# Reading a binder against an ABC transporter domain, one substitution at a time

The target is the ABC transporter domain of ABC transporter A family member 9 from the slime mould Dictyostelium discoideum. Domains of this kind bind and hydrolyse ATP to drive transport.

Target sequence: VIIEGLTKHYVGRPKPSVDNLYLSVRKGEVLGFLGANGAGKTTTISMLTGLYTPTSGTAHVAGLDIRYDMDNIHHVIGVAMQFDIFWEDLSCVETLLYFTRLKGVPPEREIQSVESILKEVNLFEVKERLVKELSGGMKRRLSFAVAMTGDSSIIFLDEPSTGISSELRRDLWRTINDLKKNRSIILTTHSMEEADVLSSRIAIISQGKLQCIGTQNHLKAKFGDGYSVRIN

The binder is a 73-residue miniprotein, and the first reference is this starting design.

Starting binder sequence: GKILTYPASEMSHFELEKLVFHLSEEFKERTGDMDAKIEVKMYRKGDEIIVDVVLEAENEIEEWVIIIDLRDQ

Folding the sequences together gives this model.
């Protein structure tokens, strides 16, 4: 992922929500966007995934330009947003079959793909359970499973553990850490702990602007072990 | 609550995600609550797909029903 001058300025606002953002994410890298809610994290993900169009600038996702190639981008990315749109009366297996078919996986590989993904997110044992019967944590794991359909090489996770109890959060983080295999991940978070645990690099964003970026060790060396982030 | 109706030919899954995202972001902006909760339930009822969207801020709840008409699909 390569981001070049990406800007979103909503009509009627005094300042852009994302302001001239430049950065890149390497193949196999996990980039954590860290910032307060409203800092521009979700807006950035929304432009990369086609939910909003940029005001100016652009980005390339898997070499595809977000301004012109979004339909093709959707075939190679997976997205887990802060909300889930699931069929209440479908099982986990049926839900993943639905999304696997949308990604264009050949019918002869659908079941094997779905079952492999269910094992990866620890939902195989409840694969026949209806979505309406799942806990919030199980639904969140199902969202990660949906993002994995179609052998997506780039995964976007918007606030992946928000609304999840602290005791379930570590299990969710283990699941996300297992998803890193042969994938690039871009996640947003307002939690320093989540960014530290999950990310290979952390980008700190405030008021739509990139404030700093580096590995956890680099940021700790520069700011100490108890580094403070001022977010306005 | 508020009701939106679309023919299935105009409402792919991505377009539905886009609509729900826009509703949630407008709600967050209007209320000032960037931690607002979004709950979405989707189910079939006869020849319609019903999508219930509940947006909850600290002092306000907003509900939408999105109806997708499967006739003429």
């Amino acid at each position: 992922v390569i981001i070049e001058g990406l800007t979103k300025h909503y009509v009627g606002r005094p300042k852009p929500s994302v302001d001239n953002l430049y950065l890149s994410v390497r193949k196999g890298e996990v980039l954590g966007f860290l910032g307060a809610n409203g800092a521009g994290k979700t807006t950035t993900i929304s432009m990369l995934t086609g939910l909003y169009t940029p005001t100016s600038g652009t980005a390339h996702v898997a070499g595809l330009d977000i301004r012109y190639d979004m339909d093709n981008i959707h075939h190679v990315i997976g997205v887990a947003m802060q909300f889930d749109i699931f069929w209440e009366d479908l099982s986990c297996v049926e839900t993943l079959l639905y999304f696997t078919r949308l990604k264009g996986v050949p019918p002869e590989r659908e079941i094997q793909s779905v079952e492999s993904i269910l094992k990866e997110v620890n939902l195989f044992e409840v694969k026949e359970r209806l979505v309406k019967e799942l806990s919030g944590g199980m639904k969140r794991r199902l969202s990660f499973a949906v993002a994995m359909t179609g052998d997506s090489s780039i995964i976007f996770l918007d606030e992946p553990s928000t609304g999840i109890s602290s005791e379930l959060r570590r299990d969710l983080w283990r699941t996300i850490n297992d998803l890193k295999k042969n994938r690039s991940i871009i996640l947003t978070t307002h939690s320093m702990e989540e960014a530290d645990v999950l990310s290979s690099r952390i980008a700190i964003i405030s008021q739509g602007k990139l404030q700093c970026i580096g590995t956890q060790n680099h940021l700790k060396a520069k700011f100490g072990d108890g580094y403070s982030v001022r977010i306005n | 609550g508020k009701i939106l109706t679309y023919p299935a030919s105009e409402m792919s899954h991505f377009e539905l995600e886009k609509l729900v995202f826009h509703l949630s972001e407008e709600f967050k902006e209007r209320t000032g609550d960037m931690d607002a909760k979004i709950e979405v339930k989707m189910y079939r009822k006869g020849d319609e797909i019903i999508v219930d969207v509940v947006l909850e801020a600290e002092n306000e709840i907003e509900e939408w029903v999105i109806i997708i008409d499967l006739r003429d699909q």

The site on the target is a mix of helices and loops. Its greasy part includes the target's L51, Y52, M81, F83, I85, F86, W87, Y98 and F99. Around these lie polar or charged residues such as R13, N37, Q82, E88 and D89. The binder meets this surface mainly with its helix 1, helped by strand 2, a loop before that strand, and one residue of strand 3. Structures and binding verdicts alike come from computer modelling, not from laboratory measurement.

Each candidate below is built on the reference, the best-scoring design up to that point.

## K18W, E29R and Y43R

What happens when K18 and E29 on helix 1 and Y43 on strand 2 become tryptophan, arginine and arginine together?

The candidate scores far below the reference, which stays as it is. In the reference, K18 packs against the target's L51, E29 forms a salt bridge with the target's R13, and Y43 makes only marginal contact with W87 and D89. The model does not place any of the three new side chains reliably, so their contacts cannot be compared. One plausible contributor is E29R, which sets a positive charge where a negative one had faced R13, but the three substitutions are not separated here.

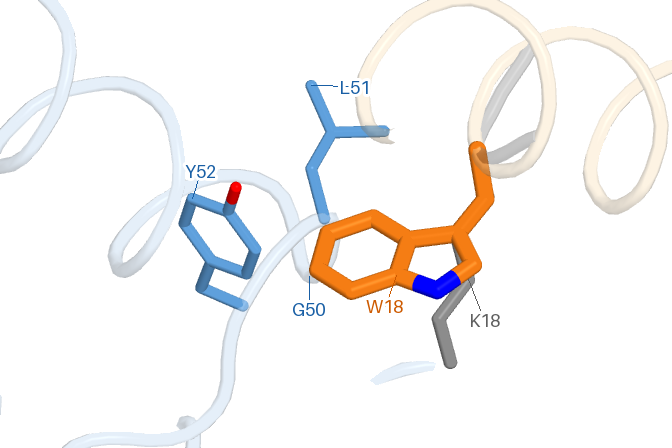
K18W in close-up, laid onto the earlier design's pose, with the old side chain in gray, the new one in orange and the target's G50, L51 and Y52 in blue. In every panel, a dashed line is a polar contact in that particular model; the text goes by what most predictions agree on, which may be fewer bonds.

## I49T

Would threonine serve better or worse than isoleucine at position 49, on strand 3 of the binder?

I49T is predicted to improve binding, and it is carried forward into the reference. The contacts do not say why: I49 packs against the target's W87, and T49 does the same. Threonine is the more polar of the two, which may suit this spot, but that is only a guess.

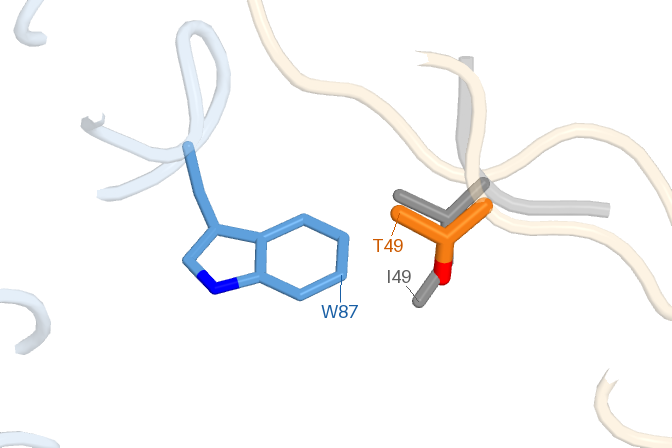
I49T in close-up, with the target's W87.

## M42E

M42 lies in the middle of strand 2. Can a glutamate take its place?

The prediction is strongly deleterious, and the reference keeps its methionine. M42 packs against the target's I85, F86 and W87, while its backbone hydrogen-bonds with the backbones of F86 and E88. E42 still touches I85 and W87 and gains a hydrogen bond to W87, but it loses F86 altogether, both the packing and the backbone bond. Nearby, the binder's T49 also lets go of W87. A likely reason is that a charged side chain fits poorly among such greasy neighbours, and one new hydrogen bond does not make up for it.

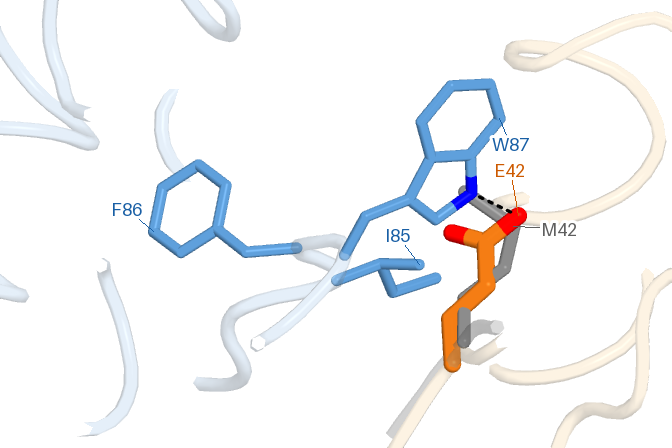
M42E in close-up, with the target's I85, F86 and W87.

## E17Y

On helix 1, the substitution E17Y trades a charged side chain for a large aromatic one. Does the interface gain or lose?

It gains: the candidate is predicted to bind better than the reference and replaces it. E17 packs against the target's M81 and I85. Y17 keeps both, adds L51 and F83, and its side chain forms a hydrogen bond to the backbone of F83. The binder's F21 also picks up packing on M81. The probable advantage is that tyrosine offers a broad aromatic surface to a mostly nonpolar patch.

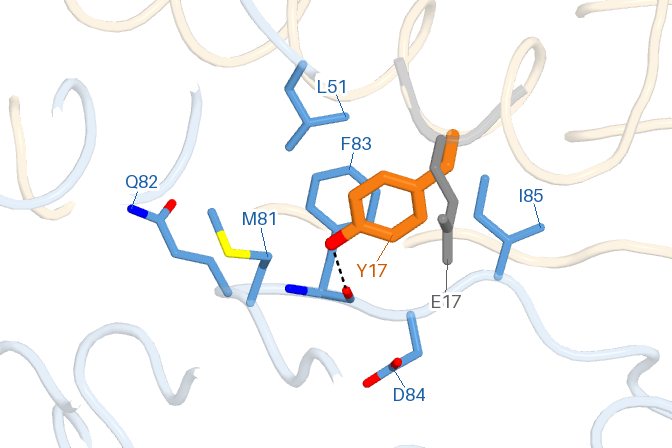
E17Y in close-up, with the target's L51, M81, Q82, F83, D84 and I85.

## M34E

How much does it matter if the loop residue M34 becomes glutamate?

Hardly at all: M34E is predicted to be neutral, and the reference is kept. The methionine packs against the target's N37, whereas the glutamate only grazes it. The lost packing evidently counts for little in the prediction, perhaps because N37 is itself polar and gives a greasy side chain little to gain.

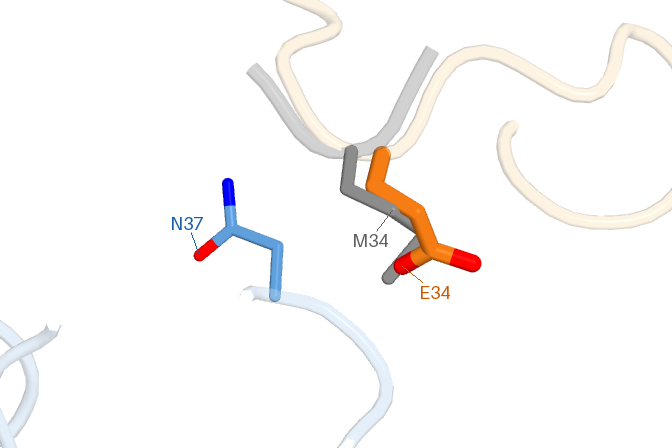
M34E in close-up, with the target's N37.

## F21H

F21 sits on helix 1, one turn beyond Y17. Is histidine, also a ring but smaller and more polar, an adequate stand-in?

The candidate is predicted to bind worse, so phenylalanine stays. F21 packs against six target residues: T42, S46, L51, Y52, M81 and F83. H21 holds on to only L51 and F83. Its neighbour H22 loses both its hydrogen bond to the backbone of L51 and its packing on Y52, while M42 gains a backbone hydrogen bond with F86. The result fits the loss of a large nonpolar surface.

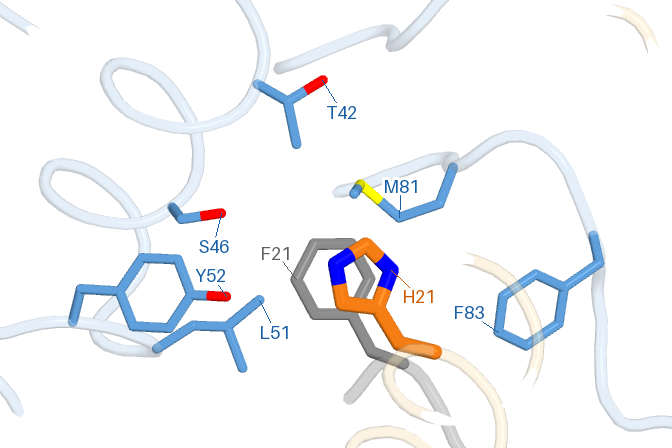
F21H in close-up, with the target's T42, S46, L51, Y52, M81 and F83.

## E25M

Further along helix 1 is E25. What does a longer, uncharged methionine do there?

Its effect is predicted to be neutral, and the reference does not change. E25 makes only slight contact with the target's T42 and Y52, while M25 packs against both. The extra contact brings no predicted benefit by itself, a reminder that more touching is not always a better score.

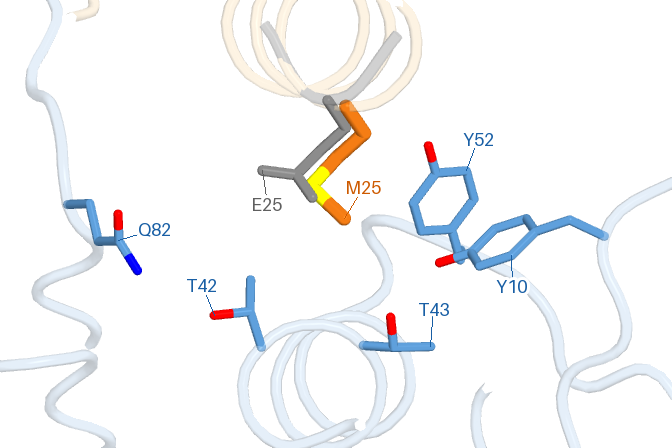
E25M in close-up, with the target's Y10, T42, T43, Y52 and Q82.

## Y6F

Y6 is on strand 1. Does removing its hydroxyl group, through Y6F, alter the prediction?

The candidate scores level with the reference, which is retained. Neither Y6 nor F6 has a lasting contact with the target, so a flat result is unsurprising. The binder's H13 does gain packing on the target's L102, with no visible payoff.

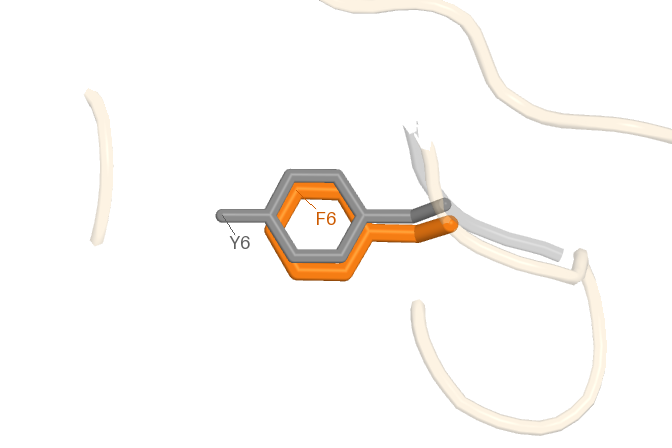
Y6F in close-up, where no target residue is close enough to be drawn.

## V20M, M34W and V40H

Now three positions change at once: V20 on helix 1, M34 in the loop and V40 on strand 2. Does this combination hold up?

It scores far below the reference and is dropped. M20 keeps the packing of V20 on the target's F83 and I85, and W34 keeps N37 and adds G38. The clearer change is at position 40: V40 packs on F83 and I85, but H40 loses F83 while hydrogen-bonding to the backbones of D84 and F86. M42 also loses its packing on F86 and its backbone bond with E88. The more polar histidine may disturb this greasy stretch, though no substitution here is tested alone.

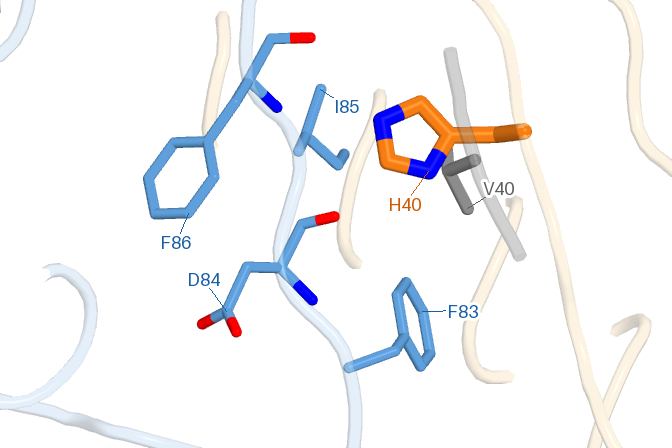
V40H in close-up, with the target's F83, D84, I85 and F86.

## F21G, E25R and K41Q

What if F21 loses its side chain entirely, while E25 on the same helix becomes arginine and K41 on strand 2 becomes glutamine?

The trio is predicted to impair binding severely, and the reference stands. The reference has F21 packed against its six target residues, E25 barely in contact, and K41 packed on the target's E88. None of the replacements is placed with confidence, so the new contacts cannot be read. Since F21H alone already scores lower, losing the aromatic ring is a reasonable suspect, but the shares of E25R and K41Q remain unknown.

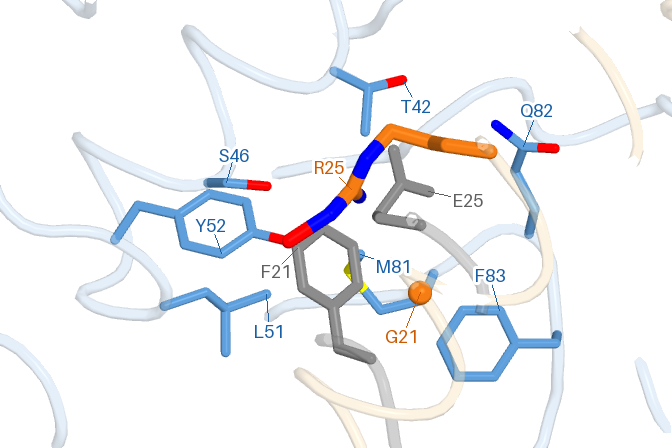
F21G and E25R in close-up, with the target's T42, S46, L51, Y52, M81, Q82 and F83.

## R44Q

R44 is on strand 2. Does the design need its positive charge?

Apparently not, since R44Q is predicted to be neutral; the reference keeps its arginine. R44 only brushes the target's W87, and Q44 has no steady contact. Elsewhere, K28 loses a hydrogen bond to Q82 and M34 loses its packing on N37, yet the score hardly responds. These peripheral contacts seem to carry little weight.

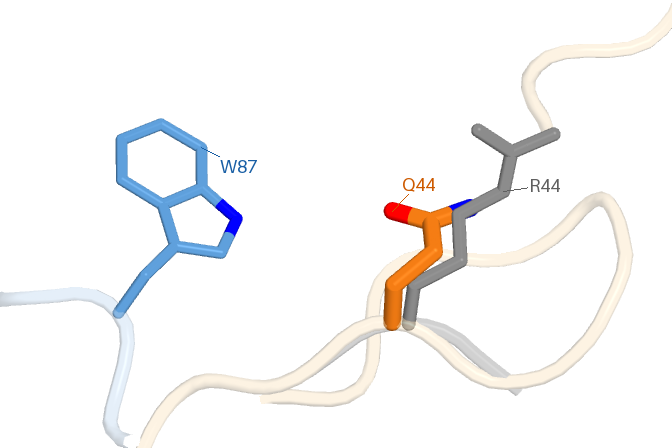
R44Q in close-up, with the target's W87.

## E39D

Also on strand 2, E39 can be shortened to aspartate with its charge preserved. Does the difference register?

No real change is predicted, and the reference remains. Neither E39 nor D39 touches the target steadily. M34 again loses its packing on N37 without consequence, and a conservative substitution away from the interface would be expected to do little.

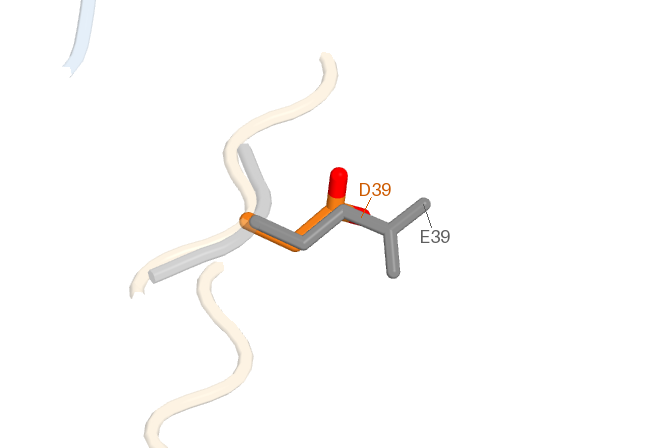
E39D in close-up, where no target residue is close enough to be drawn.

## F14L, H22L and E25G

Three helix 1 residues change here: F14 and H22 to leucine, and E25 to glycine. Can the helix absorb that?

The candidate is predicted to bind far worse, leaving the reference in place. F14 packs against the target's G50, L51 and H74, but L14 only skims H74. H22 hydrogen-bonds to the backbone of L51 and packs on Y52; L22 cannot form that side-chain bond and scarcely meets Y52. G25 has no steady contact. Packing is also lost by H13 on I85, F21 on M81 and V40 on F83, although H13 gains a hydrogen bond to the backbone of I85. Losing aromatic surface at position 14 may contribute, but the three effects are entangled.

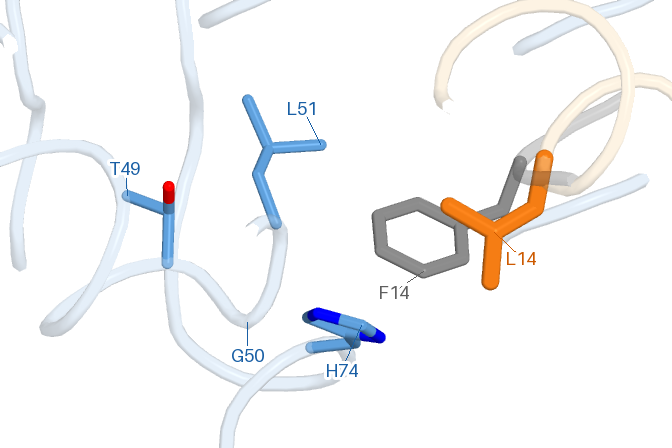
F14L in close-up, with the target's T49, G50, L51 and H74.

## F21S

Suppose F21 alone becomes serine, small and polar. How does the design fare?

F21S scores far below the reference and is not kept. S21 retains only faint contact with the target's L51, Y52 and F83, and T42, S46 and M81 are lost. K28, M34 and V40 also lose their contacts with Q82, N37 and F83 respectively. The drop is larger than with F21H, consistent with serine filling even less of the space that phenylalanine occupies.

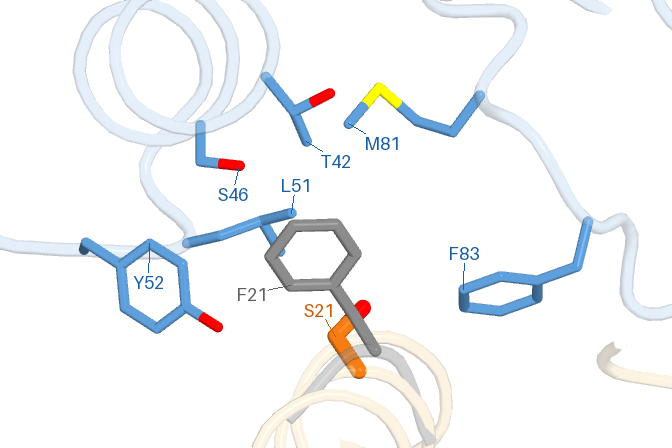
F21S in close-up, with the target's T42, S46, L51, Y52, M81 and F83.

## H13W, E25L and E29R

All three of these substitutions fall on helix 1: H13W, E25L and E29R. Do they help, hurt or cancel out?

Together they are predicted to be neutral, so the reference is unchanged. H13 packs on the target's I85 and F99; W13 adds W87, Y98 and a hydrogen bond to the backbone of I85. L25 packs on Y10 and Y52. Against this, R29 loses the salt bridge with R13, and H22 exchanges its L51 backbone bond and Y52 packing for a hydrogen bond to Y52. Gains at the tryptophan may offset losses elsewhere, but the combined result cannot prove it.

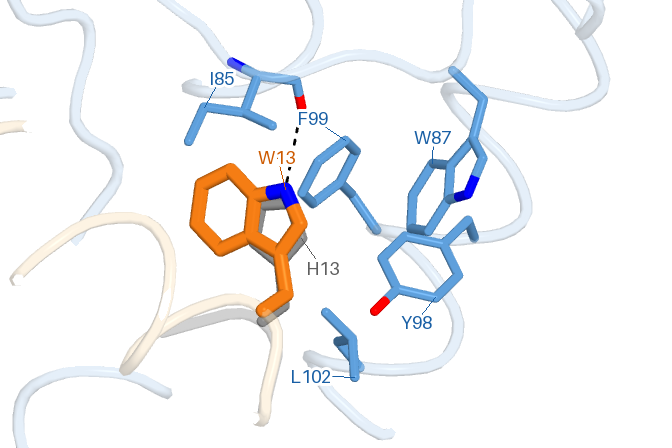
H13W in close-up, with the target's I85, W87, Y98, F99 and L102.

## S24W, E25M and M34E

S24 and E25 are neighbours on helix 1, and M34 is in the loop. What comes of S24W, E25M and M34E in one candidate?

This one is predicted to improve binding, and all three substitutions enter the reference. S24 barely reaches the target's F83, while W24 packs on both Q82 and F83. M25 packs on Y52, and E34 packs on N37 and G38. H13 trades packing on I85 for a hydrogen bond to its backbone, and K28 loses its bond to Q82. Because E25M and M34E are each neutral alone, the tryptophan's large aromatic surface is the likeliest source of the gain, though S24W is never tested by itself.

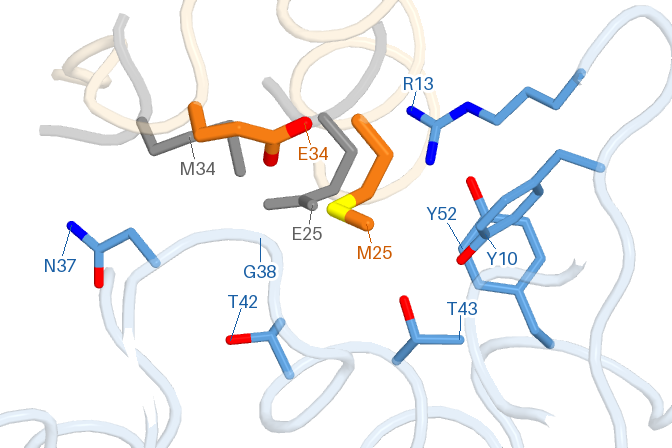
E25M and M34E in close-up, with the target's Y10, R13, N37, G38, T42, T43 and Y52.

## F21H with W24, M25 and E34 in place

The surroundings of position 21 are now different. Does histidine fare any differently there?

It is again predicted to bind worse, and F21 remains. H21 keeps L51, Y52 and F83 but gives up T42, S46 and M81. As before, H22 loses its contacts with L51 and Y52, and M42 gains a backbone bond with F86. The new neighbours do not appear to replace what the larger, less polar phenylalanine provides.

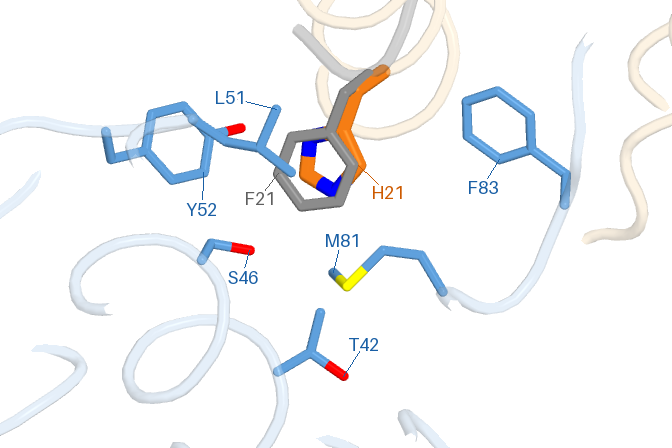
F21H in close-up on the newer reference, with the target's T42, S46, L51, Y52, M81 and F83.

## The design left standing

The best design overall carries I49T, E17Y, S24W, E25M and M34E, and it scores far above the starting design.

Final binder sequence: GKILTYPASEMSHFELYKLVFHLWMEFKERTGDEDAKIEVKMYRKGDETIVDVVLEAENEIEEWVIIIDLRDQ

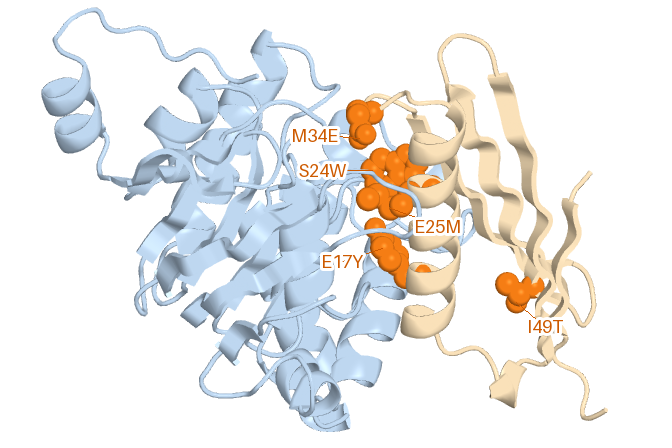
The whole final complex, with the target in pale blue, the binder in pale orange and the side chains that differ from the start as orange spheres.

## What this target wants from a binder

The predictions favor a helix that presents large, mostly nonpolar side chains to the target's L51, Y52, M81, F83 and I85. Position 21 has the firmest evidence: phenylalanine outscores histidine in two contexts and serine in one, and the triple containing glycine also fails. Position 17 favors tyrosine over glutamate. Tryptophan at 24 looks helpful, with the caution that it arrives in company. Phenylalanine at 14 and histidine at 22 look worth keeping, but their replacements are tested only together.

On strand 2, position 42 favors methionine over a charged glutamate beside I85, F86 and W87. Valine at 40 is a sensible choice, although histidine there is judged only within a group. On strand 3, threonine at 49 is favored over isoleucine for reasons the contacts leave open.

The rim is more forgiving. Positions 25 and 34 each accept a switch between glutamate and methionine, and 6, 39 and 44 tolerate the small changes tried. The salt bridge from E29 to R13 makes chemical sense, yet a triple that loses it scores level, so its value is unsettled. What the predictions advise against most clearly is shrinking the aromatic side chain at 21 or placing a negative charge at 42.